Side-chain changes in a nanobody against aminoglycoside 3'-phosphotransferase 2

Target, from bacterial aminoglycoside 3'-phosphotransferase 2: MFMPPVFPAHWHVSQPVLIADTFSSLVWKVSLPDGTPAIVKGLKPIEDIADELRGADYLVWRNGRGAVRLLGRENNLMLLEYAGERMLSHIVAEHGDYQATEIAAELMAKLYAASEEPLPSALLPIRDRFAALFQRARDDQNAGCQTDYVHAAIIADQMMSNASELRGLHGDLHHENIMFSSRGWLVIDPVGLVGEVGFGAANMFYDPAANRKRS

Starting nanobody: EVQLVESGGRLVRTGGSLRLSCAASGFTVSSYLMGWFRQAPGKEREVVAAIKSNSDKTWHADSVKGRFTISRDNAKNTVYLQMNSLKPEDTAVYYCAADRKGNLLEQGFDYWGQGTQVTVSS

The two are predicted to dock like this:
């Protein structure tokens, strides 16, 4: 049983309910003074939190455009816009893959539209994010093995080589991180990458777990 | 099709050891939070151990810390639970589970195996 943290008084949040316990954070649903729900994400003090910090920078950069807003940040706590409970994975279950794919494609077009705002310097290059994949593939190739790692590395390299421009990327986009809110479909829980748009899209559409729900 | 298939559960004497396996298909185990849960007769299902997505970081419940070890073999797309120094209190059905969002709360896990019975005799 987890006790809620001491929230900054100036947030005026109340009625905390624990909704997630991850390796990096505890996530509380709270009420704002006007009754509007919000999220407080409390970062754990001994976990690797780099993804969470870059994710926060991504959300600030997005400023609500296709993504939840970062409403406040103090110490280890982040106050975030609540995006509702309806996930894109629910659309797959209820209406099938075609409709969910259209929703995802429209949202991704919004997320990857050209922006005049400079990219946050803290975002992680996608090649650095997948350095372990590339190293494992090199090791397997040097051993004369054609493994799934070699195959995945070939696909990733082709996508990076074919890209024309770099964009800020969510970095962990999947059907469970796309939420239907009062202001439409929004992404949550970014990790904050910079890289090729095609690579971000491939992760979304090649996730076998998301495809399972189509049946 | 996503499947999680546990194996290795059997009758073991107190103090014995046992390794459970969870073979996954339809997704890559390294991309998910993988967990082991157990449900003893008349008790609520509880999380026993978890291994973080894209990392070797693990978590174990206090009741099993030092005795159980979760591990993952990405090449075999399989997660293991090594159970040592077994006690009668460890008797339960053990379930493998997977969660994309990394949420350790039971209601957050999307995919579940059918379970494998572990019985520890005195």
């Amino acid at each position: 049983m987890f006790m809620p943290p001491v929230f900054p008084a100036h947030w005026h949040v109340s009625q905390p309910v624990l909704i997630a316990d991850t390796f990096s954070s505890l996530v509380w649903k709270v009420s704002l003074p006007d009754g509007t729900p919000a999220i407080v994400k409390g970062l754990k003090p001994i976990e690797d939190i780099a993804d969470e910090l870059r994710g926060a920078d991504y959300l600030v950069w997005r400023n609500g455009r296709g993504a939840v807003r970062l409403l406040g940040r103090e110490n280890n706590l982040m106050l975030l816009e609540y995006a509702g409970e309806r996930m894109l994975s629910h659309i797959v279950a209820e209406h099938g893959d075609y409709q969910a794919t259209e929703i995802a494609a429209e949202l991704m077009a919004k997320l990857y539209a050209a922006s005049e705002e400079p990219l946050p310097s803290a975002l992680l290059p996608i090649r650095d994010r997948f350095a372990a994949l590339f190293q494992r593939a090199r090791d397997d190739q040097n051993a004369g093995c054609q493994t799934d790692y070699v195959h995945a590395a070939i696909i990733a390299d082709q996508m990076m080589s074919n890209a024309s421009e770099l964009r800020g990327l969510h970095g962990d986009l999947h059907h469970e991180n796309i939420m239907f809110s009062s202001r439409g479909w929004l992404v949550i829980d970014p990790v904050g990458l910079v890289g090729e748009v095609g690579f971000g899209a491939a992760n979304m559409f090649y996730d076998p777990a998301a495809n399972r729900k189509r049946s | 099709e996503v499947q999680l298939v546990e194996s290795g559960g059997r009758l073991v004497r107190t103090g014995g050891s046992l390794r459970l396996s969870c073979a996954a298909s339809g997704f890559t185990v390294s991309s998910y939070l993988m967990g082991w849960f157990r449900q003893a007769p008349g008790k609520e299902r509880e999380v026993v151990a978890a291994i973080k997505s894209n990392s070797d970081k693990t978590w174990h419940a206090d009741s099993v810390k030092g005795r159980f070890t979760i591990s993952r073999d990405n090449a075999k797309n399989t997660v293991y639970l090594q159970m040592n120094s077994l006690k009668p209190e460890d008797t339960a059905v053990y379930y493998c589970a997977a969660d994309r969002k990394g949420n350790l709360l039971e209601q957050g896990f999307d995919y579940w195996g059918q379970g494998t019975q572990v019985t520890v005799s005195s």

Residues are numbered sequentially along each chain, not by an antibody scheme. All structures and binding effects described here are predicted, and none is measured.

The site includes a target strand, L18 to D21, and the adjoining loop residues T22 and F23. In the starting model, nanobody CDR3 residues N103, L104 and L105 lie along the strand, while L33 of CDR1 and A50, K52, K57 and W59 of CDR2 surround target F23. Nanobody Y32 and R100 reach target D207, and K101 rests against target E176. Each mutant is made from the best design so far and compared with it.

The change G102->H in CDR3 is computed to be strongly unfavorable. The glycine only grazes target D21, T22 and F23, and the histidine mutant cannot be placed reliably on the target. A larger residue may be hard to accommodate in this version of the loop.

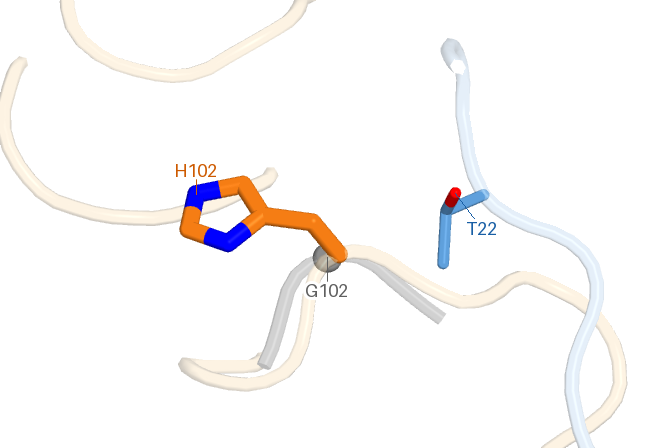
G102->H laid onto the earlier design's pose near target T22, with the old residue in gray, the new in orange and the target's residues in blue. Each close-up shows one of several predicted models, with close polar atoms joined by dashes; the text goes by what most predictions agree on, which may be fewer bonds.

The calculation strongly disfavors Y32->L in CDR1. The tyrosine forms a hydrogen bond to target D207, which a leucine side chain cannot do. That loss may be why the mutant has no dependable binding mode.

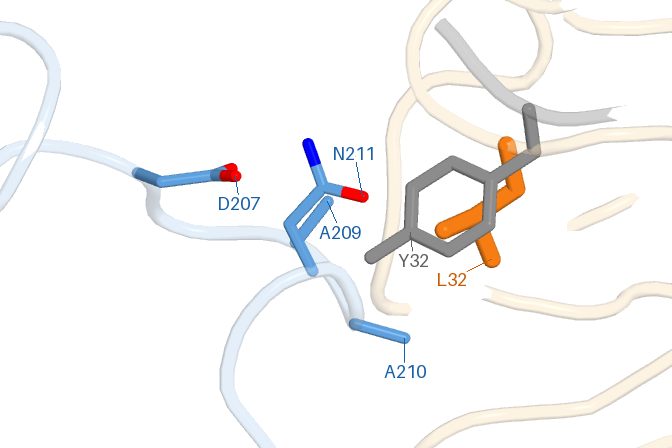
Y32->L with target D207, A209, A210 and N211.

Made together, K52->V, R100->N and K101->R are computed to be highly unfavorable. Originally, K52 lies against target F23, R100 touches target H174 and forms a salt bridge with D207, and K101 meets target E176. The mutant's placement is uncertain, and no single change can be blamed.

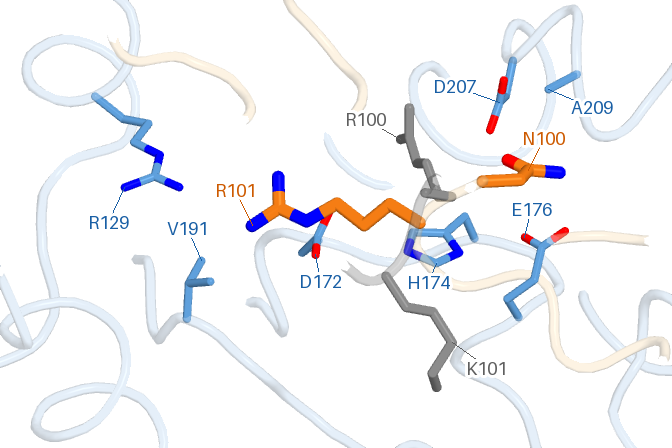
K101->R and R100->N laid onto the earlier pose, with target R129, D172, H174, E176, V191, D207 and A209.

The combination of L33->F, G102->H and G108->A is favored by the calculation. Phenylalanine keeps the leucine's contact with target F23, possibly with the benefit of ring-against-ring packing. The nanobody shifts, and its L104 now reaches F23 too. H102 only brushes target D21 and T22, and position 108 has no stable contact before or after. Since G102->H alone is strongly disfavored, its effect appears to depend on context, and the gain cannot be assigned to one change. All three are carried forward.

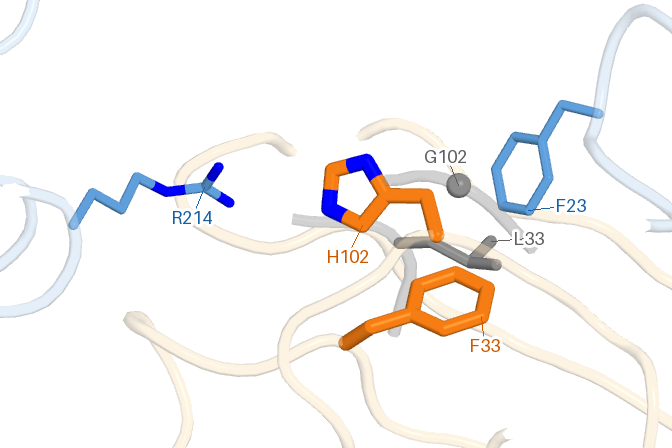
G102->H and L33->F with target F23 and R214.

N103->L in CDR3 is heavily disfavored by the calculation. The asparagine hydrogen-bonds to the backbone of target I19 and D21 and rests on A20. Leucine is similar in size but lacks the amide, a likely reason that no convincing complex emerges.

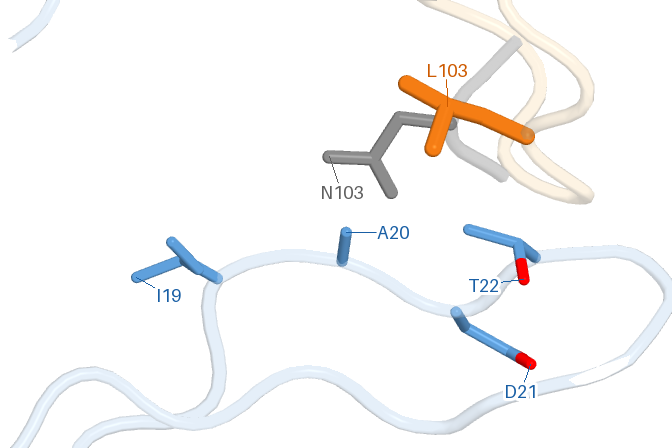
N103->L with target I19, A20, D21 and T22.

The mutant F33->M is computed to be unfavorable. Methionine still touches target F23, but the nanobody moves, and its A50 and L104 lose contact with that ring. A rigid aromatic side chain may organize this cluster better than a flexible one.

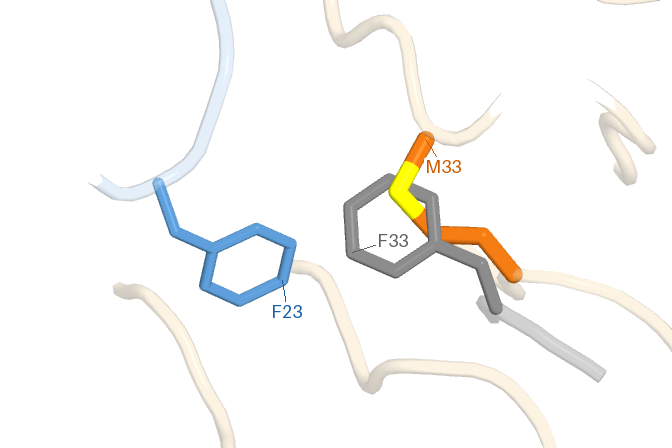
F33->M with target F23.

For H102->Y, the computed effect is very unfavorable. Tyrosine presses against target T22 and F23, where histidine only skims the surface. The pose changes, however, separating nanobody A50 and L104 from target F23, and nanobody K101 from target M87, its partner in the best design so far. The new contacts seem to cost more than they supply.

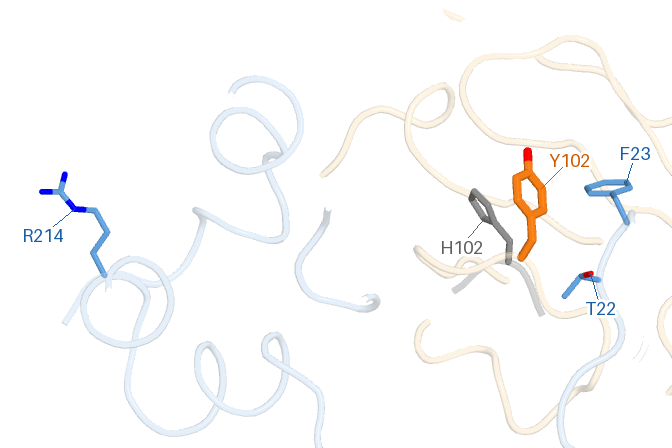
H102->Y with target T22, F23 and R214.

In CDR2, K57->V is strongly disfavored by the calculation. In the best design so far, this lysine forms a salt bridge with target D48. Valine has neither the charge nor the reach for it, which may explain why the mutant cannot be positioned with confidence.

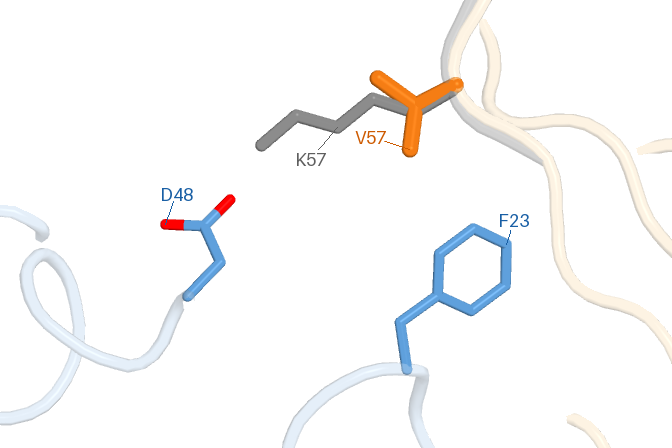
K57->V laid onto the earlier pose, with target F23 and D48.

N103->K is computed to be highly unfavorable, and the mutant has no well-defined pose. Lysine can donate hydrogen bonds, but it is long and charged. Together with the leucine result, this suggests that the backbone of target I19 and D21 calls for the particular geometry of asparagine's short amide.

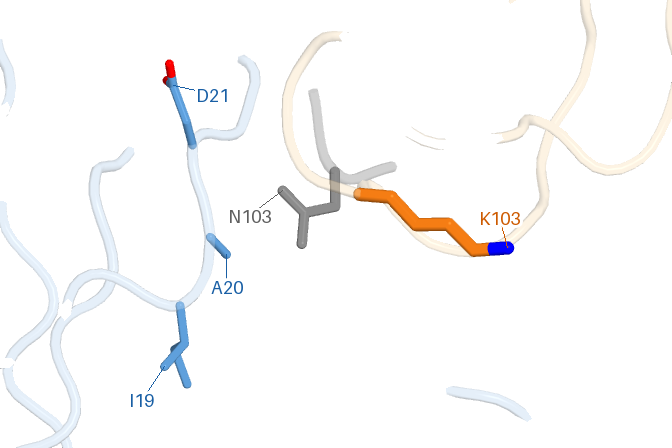
N103->K with target I19, A20 and D21.

The calculation disfavors L105->H. Leucine covers target L18 through D21, whereas histidine hardly reaches D21. In the shifted complex, nanobody K52 gains a salt bridge to target D48, R100 a contact with target H174, and K101 a hydrogen bond to the backbone of target E176. These apparently fail to offset the lost leucine packing and the loss of the N103 bond to target I19, the A50 contact with target F23 and the K101 contact with target M87.

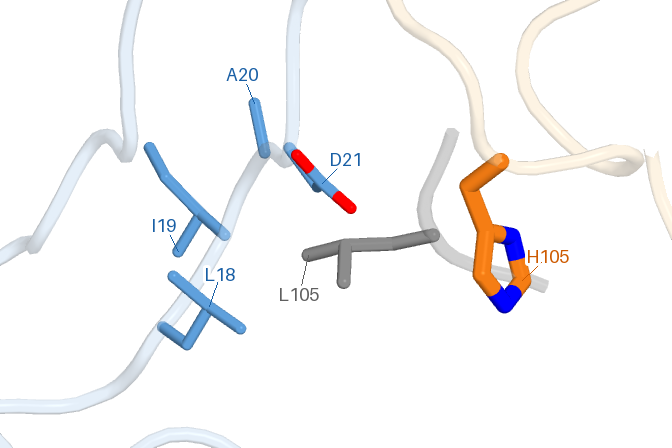
L105->H with target L18, I19, A20 and D21.

A mutant combining F27->T, S31->F and S53->G is computed to be strongly unfavorable. Its position on the target is unresolved. Nanobody F27 and S53 make no lasting target contact and S31 only grazes target A209, so the contacts do not explain the result.

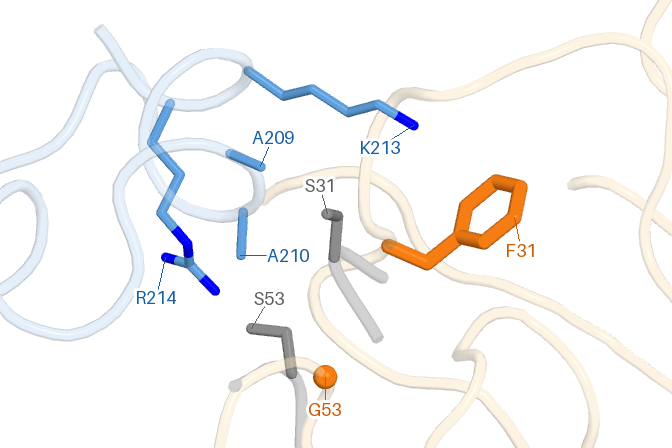
S31->F and S53->G laid onto the earlier pose, with target A209, A210, K213 and R214.

T58->I in CDR2 is computed to be favorable and is carried forward. Threonine and isoleucine both make only glancing contact with target F23, while elsewhere nanobody R100 gains a salt bridge to target E176. The benefit may be indirect, since position 58 lies between the interface residues K57 and W59.

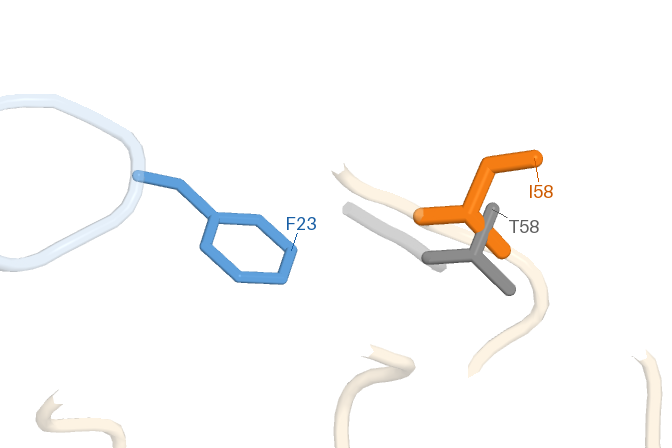
T58->I with target F23.

The calculation heavily disfavors L104->H. The leucine makes a main-chain hydrogen bond to the backbone of target D21 and lies against both D21 and F23. Histidine could in principle keep that bond, so the absence of a reliable pose suggests that the nonpolar side chain matters.

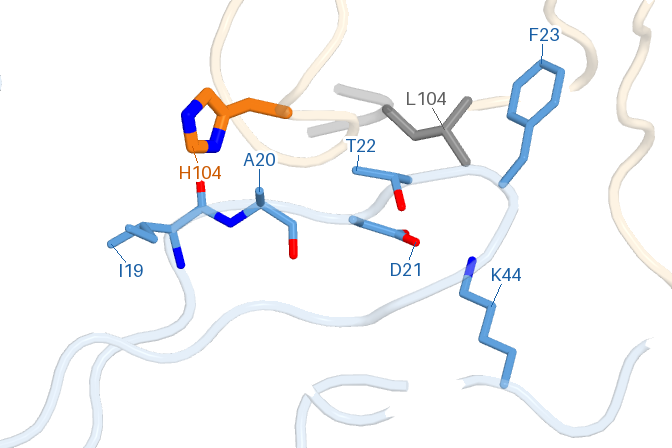
L104->H laid onto the earlier pose, with target I19, A20, D21, T22, F23 and K44.

Together, N54->G, H102->Y and Q107->E are computed to be very unfavorable. Position 54 loses a faint contact with target A209, and position 107 has no regular partner in either form. Tyrosine again settles against target T22 and F23, while nanobody F33, A50 and K52 all lose F23. This resembles the single tyrosine mutant, although the other changes may contribute.

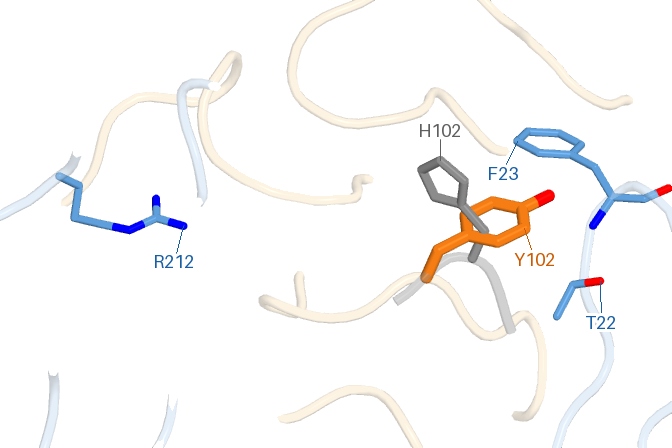
H102->Y with target T22, F23 and R212.

D99->G in CDR3 is favored by the calculation and joins the best design so far. Neither residue contacts the target consistently, and the salt bridge from nanobody R100 to target E176 disappears, so the contacts leave the gain unexplained. Removing a charge or freeing the backbone might help the loop settle.

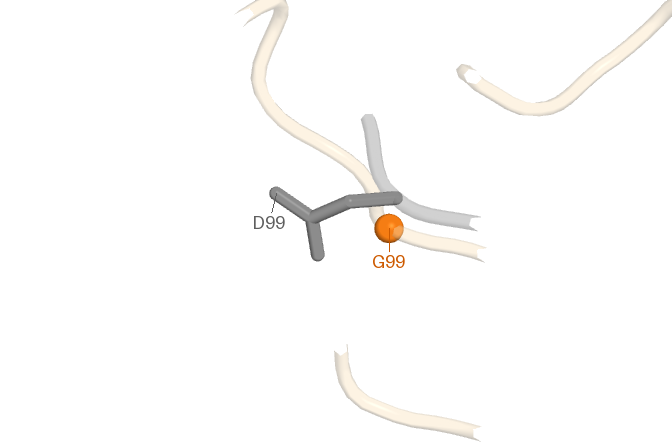
D99->G, with no target residue close enough to be drawn.

N54->R is computed to be roughly neutral and is not kept. The asparagine lightly touches target D207 and A210, while arginine lies against D207 and forms a salt bridge with it as the pose shifts. The cost of stripping water from the charges may cancel their attraction.

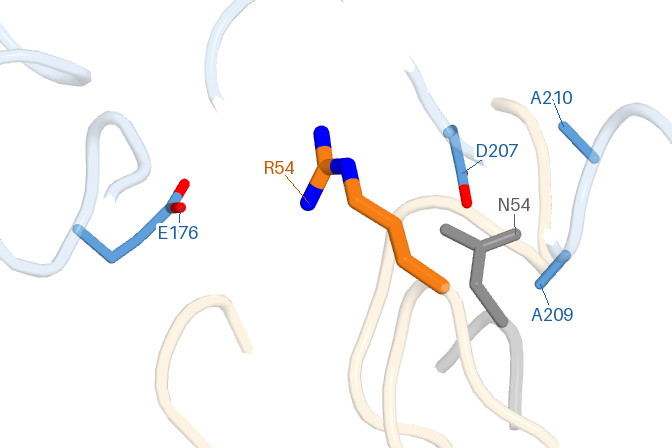
N54->R with target E176, D207, A209 and A210.

The set S31->D, F33->H and L105->V is strongly disfavored by the calculation. Aspartate gains a contact with target P208, and histidine still meets target F23, but valine loses the leucine's hold on target L18 through D21. The nanobody moves, bringing K57 to target I46 and the backbone of D48, while K101 leaves target M87 and N103 loses its bond to target I19. Loosening at the strand is a plausible cause, though the changes are not separated.

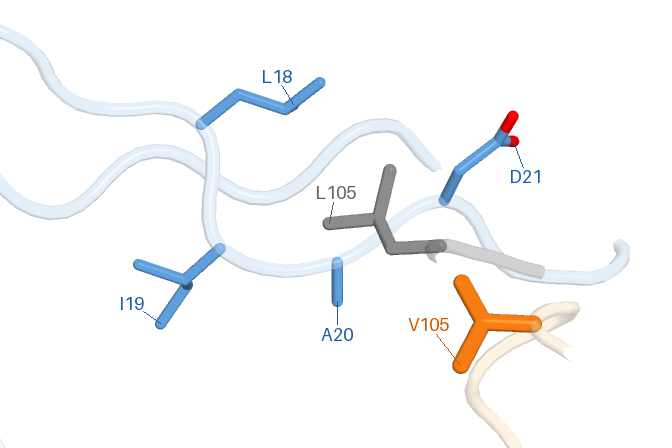
L105->V with target L18, I19, A20 and D21.

With S31->T, the computed binding is essentially unchanged, and serine stays. The serine has no persistent target contact, and threonine just brushes target P208 in a shifted pose, consistent with a position on the rim of the interface.

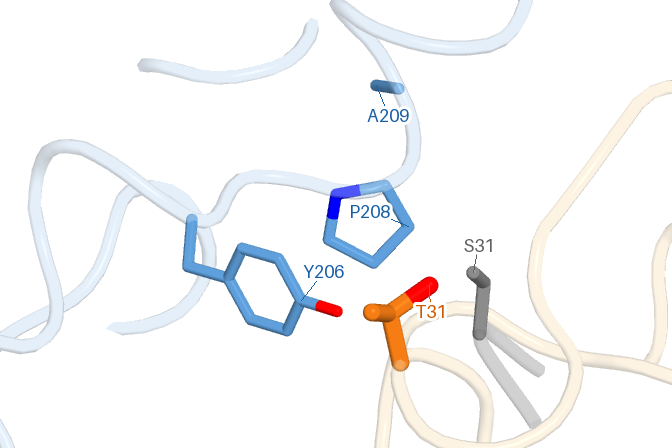
S31->T with target Y206, P208 and A209.

The best design overall carries L33->F, T58->I, D99->G, G102->H and G108->A. The calculation strongly favors it over the start and models its interface with confidence.

Final nanobody: EVQLVESGGRLVRTGGSLRLSCAASGFTVSSYFMGWFRQAPGKEREVVAAIKSNSDKIWHADSVKGRFTISRDNAKNTVYLQMNSLKPEDTAVYYCAAGRKHNLLEQAFDYWGQGTQVTVSS

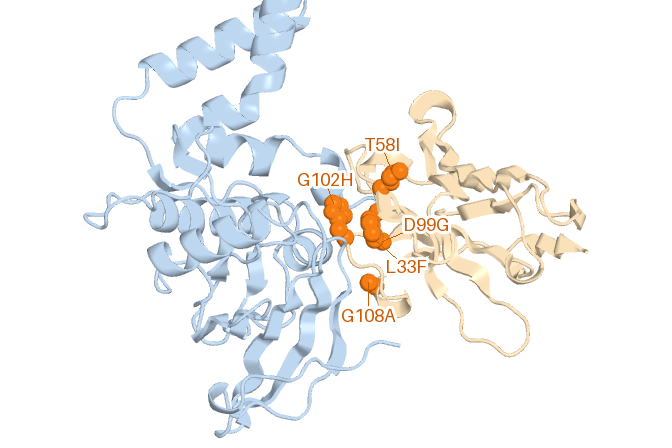
The whole final complex, with the target in pale blue, the nanobody in pale orange and the side chains that differ from the start as orange spheres.

The predictions favor a binder that both follows the target strand from L18 to D21 and encloses target F23. Along the strand, they favor asparagine at nanobody position 103 for hydrogen bonds to the target backbone, and leucines at 104 and 105 for nonpolar packing, with 104 also pairing main chain to main chain. Around target F23, they favor phenylalanine at 33 together with A50, K52, W59 and L104, while K101 rests on target M87. Isoleucine at 58 and glycine at 99 are preferred despite little or no direct contact, and H102 and A108 are supported only in combination with F33.

The predictions argue against leucine or lysine at 103, histidine at 104 or 105, methionine at 33 and tyrosine at 102. They also disfavor Y32->L and K57->V, which remove polar partners of target D207 and D48 in earlier designs, although neither pairing is among the final model's main contacts. Added salt bridges bring no dependable predicted gain, and new contacts are disfavored when they come at the expense of the strand or the cluster around target F23.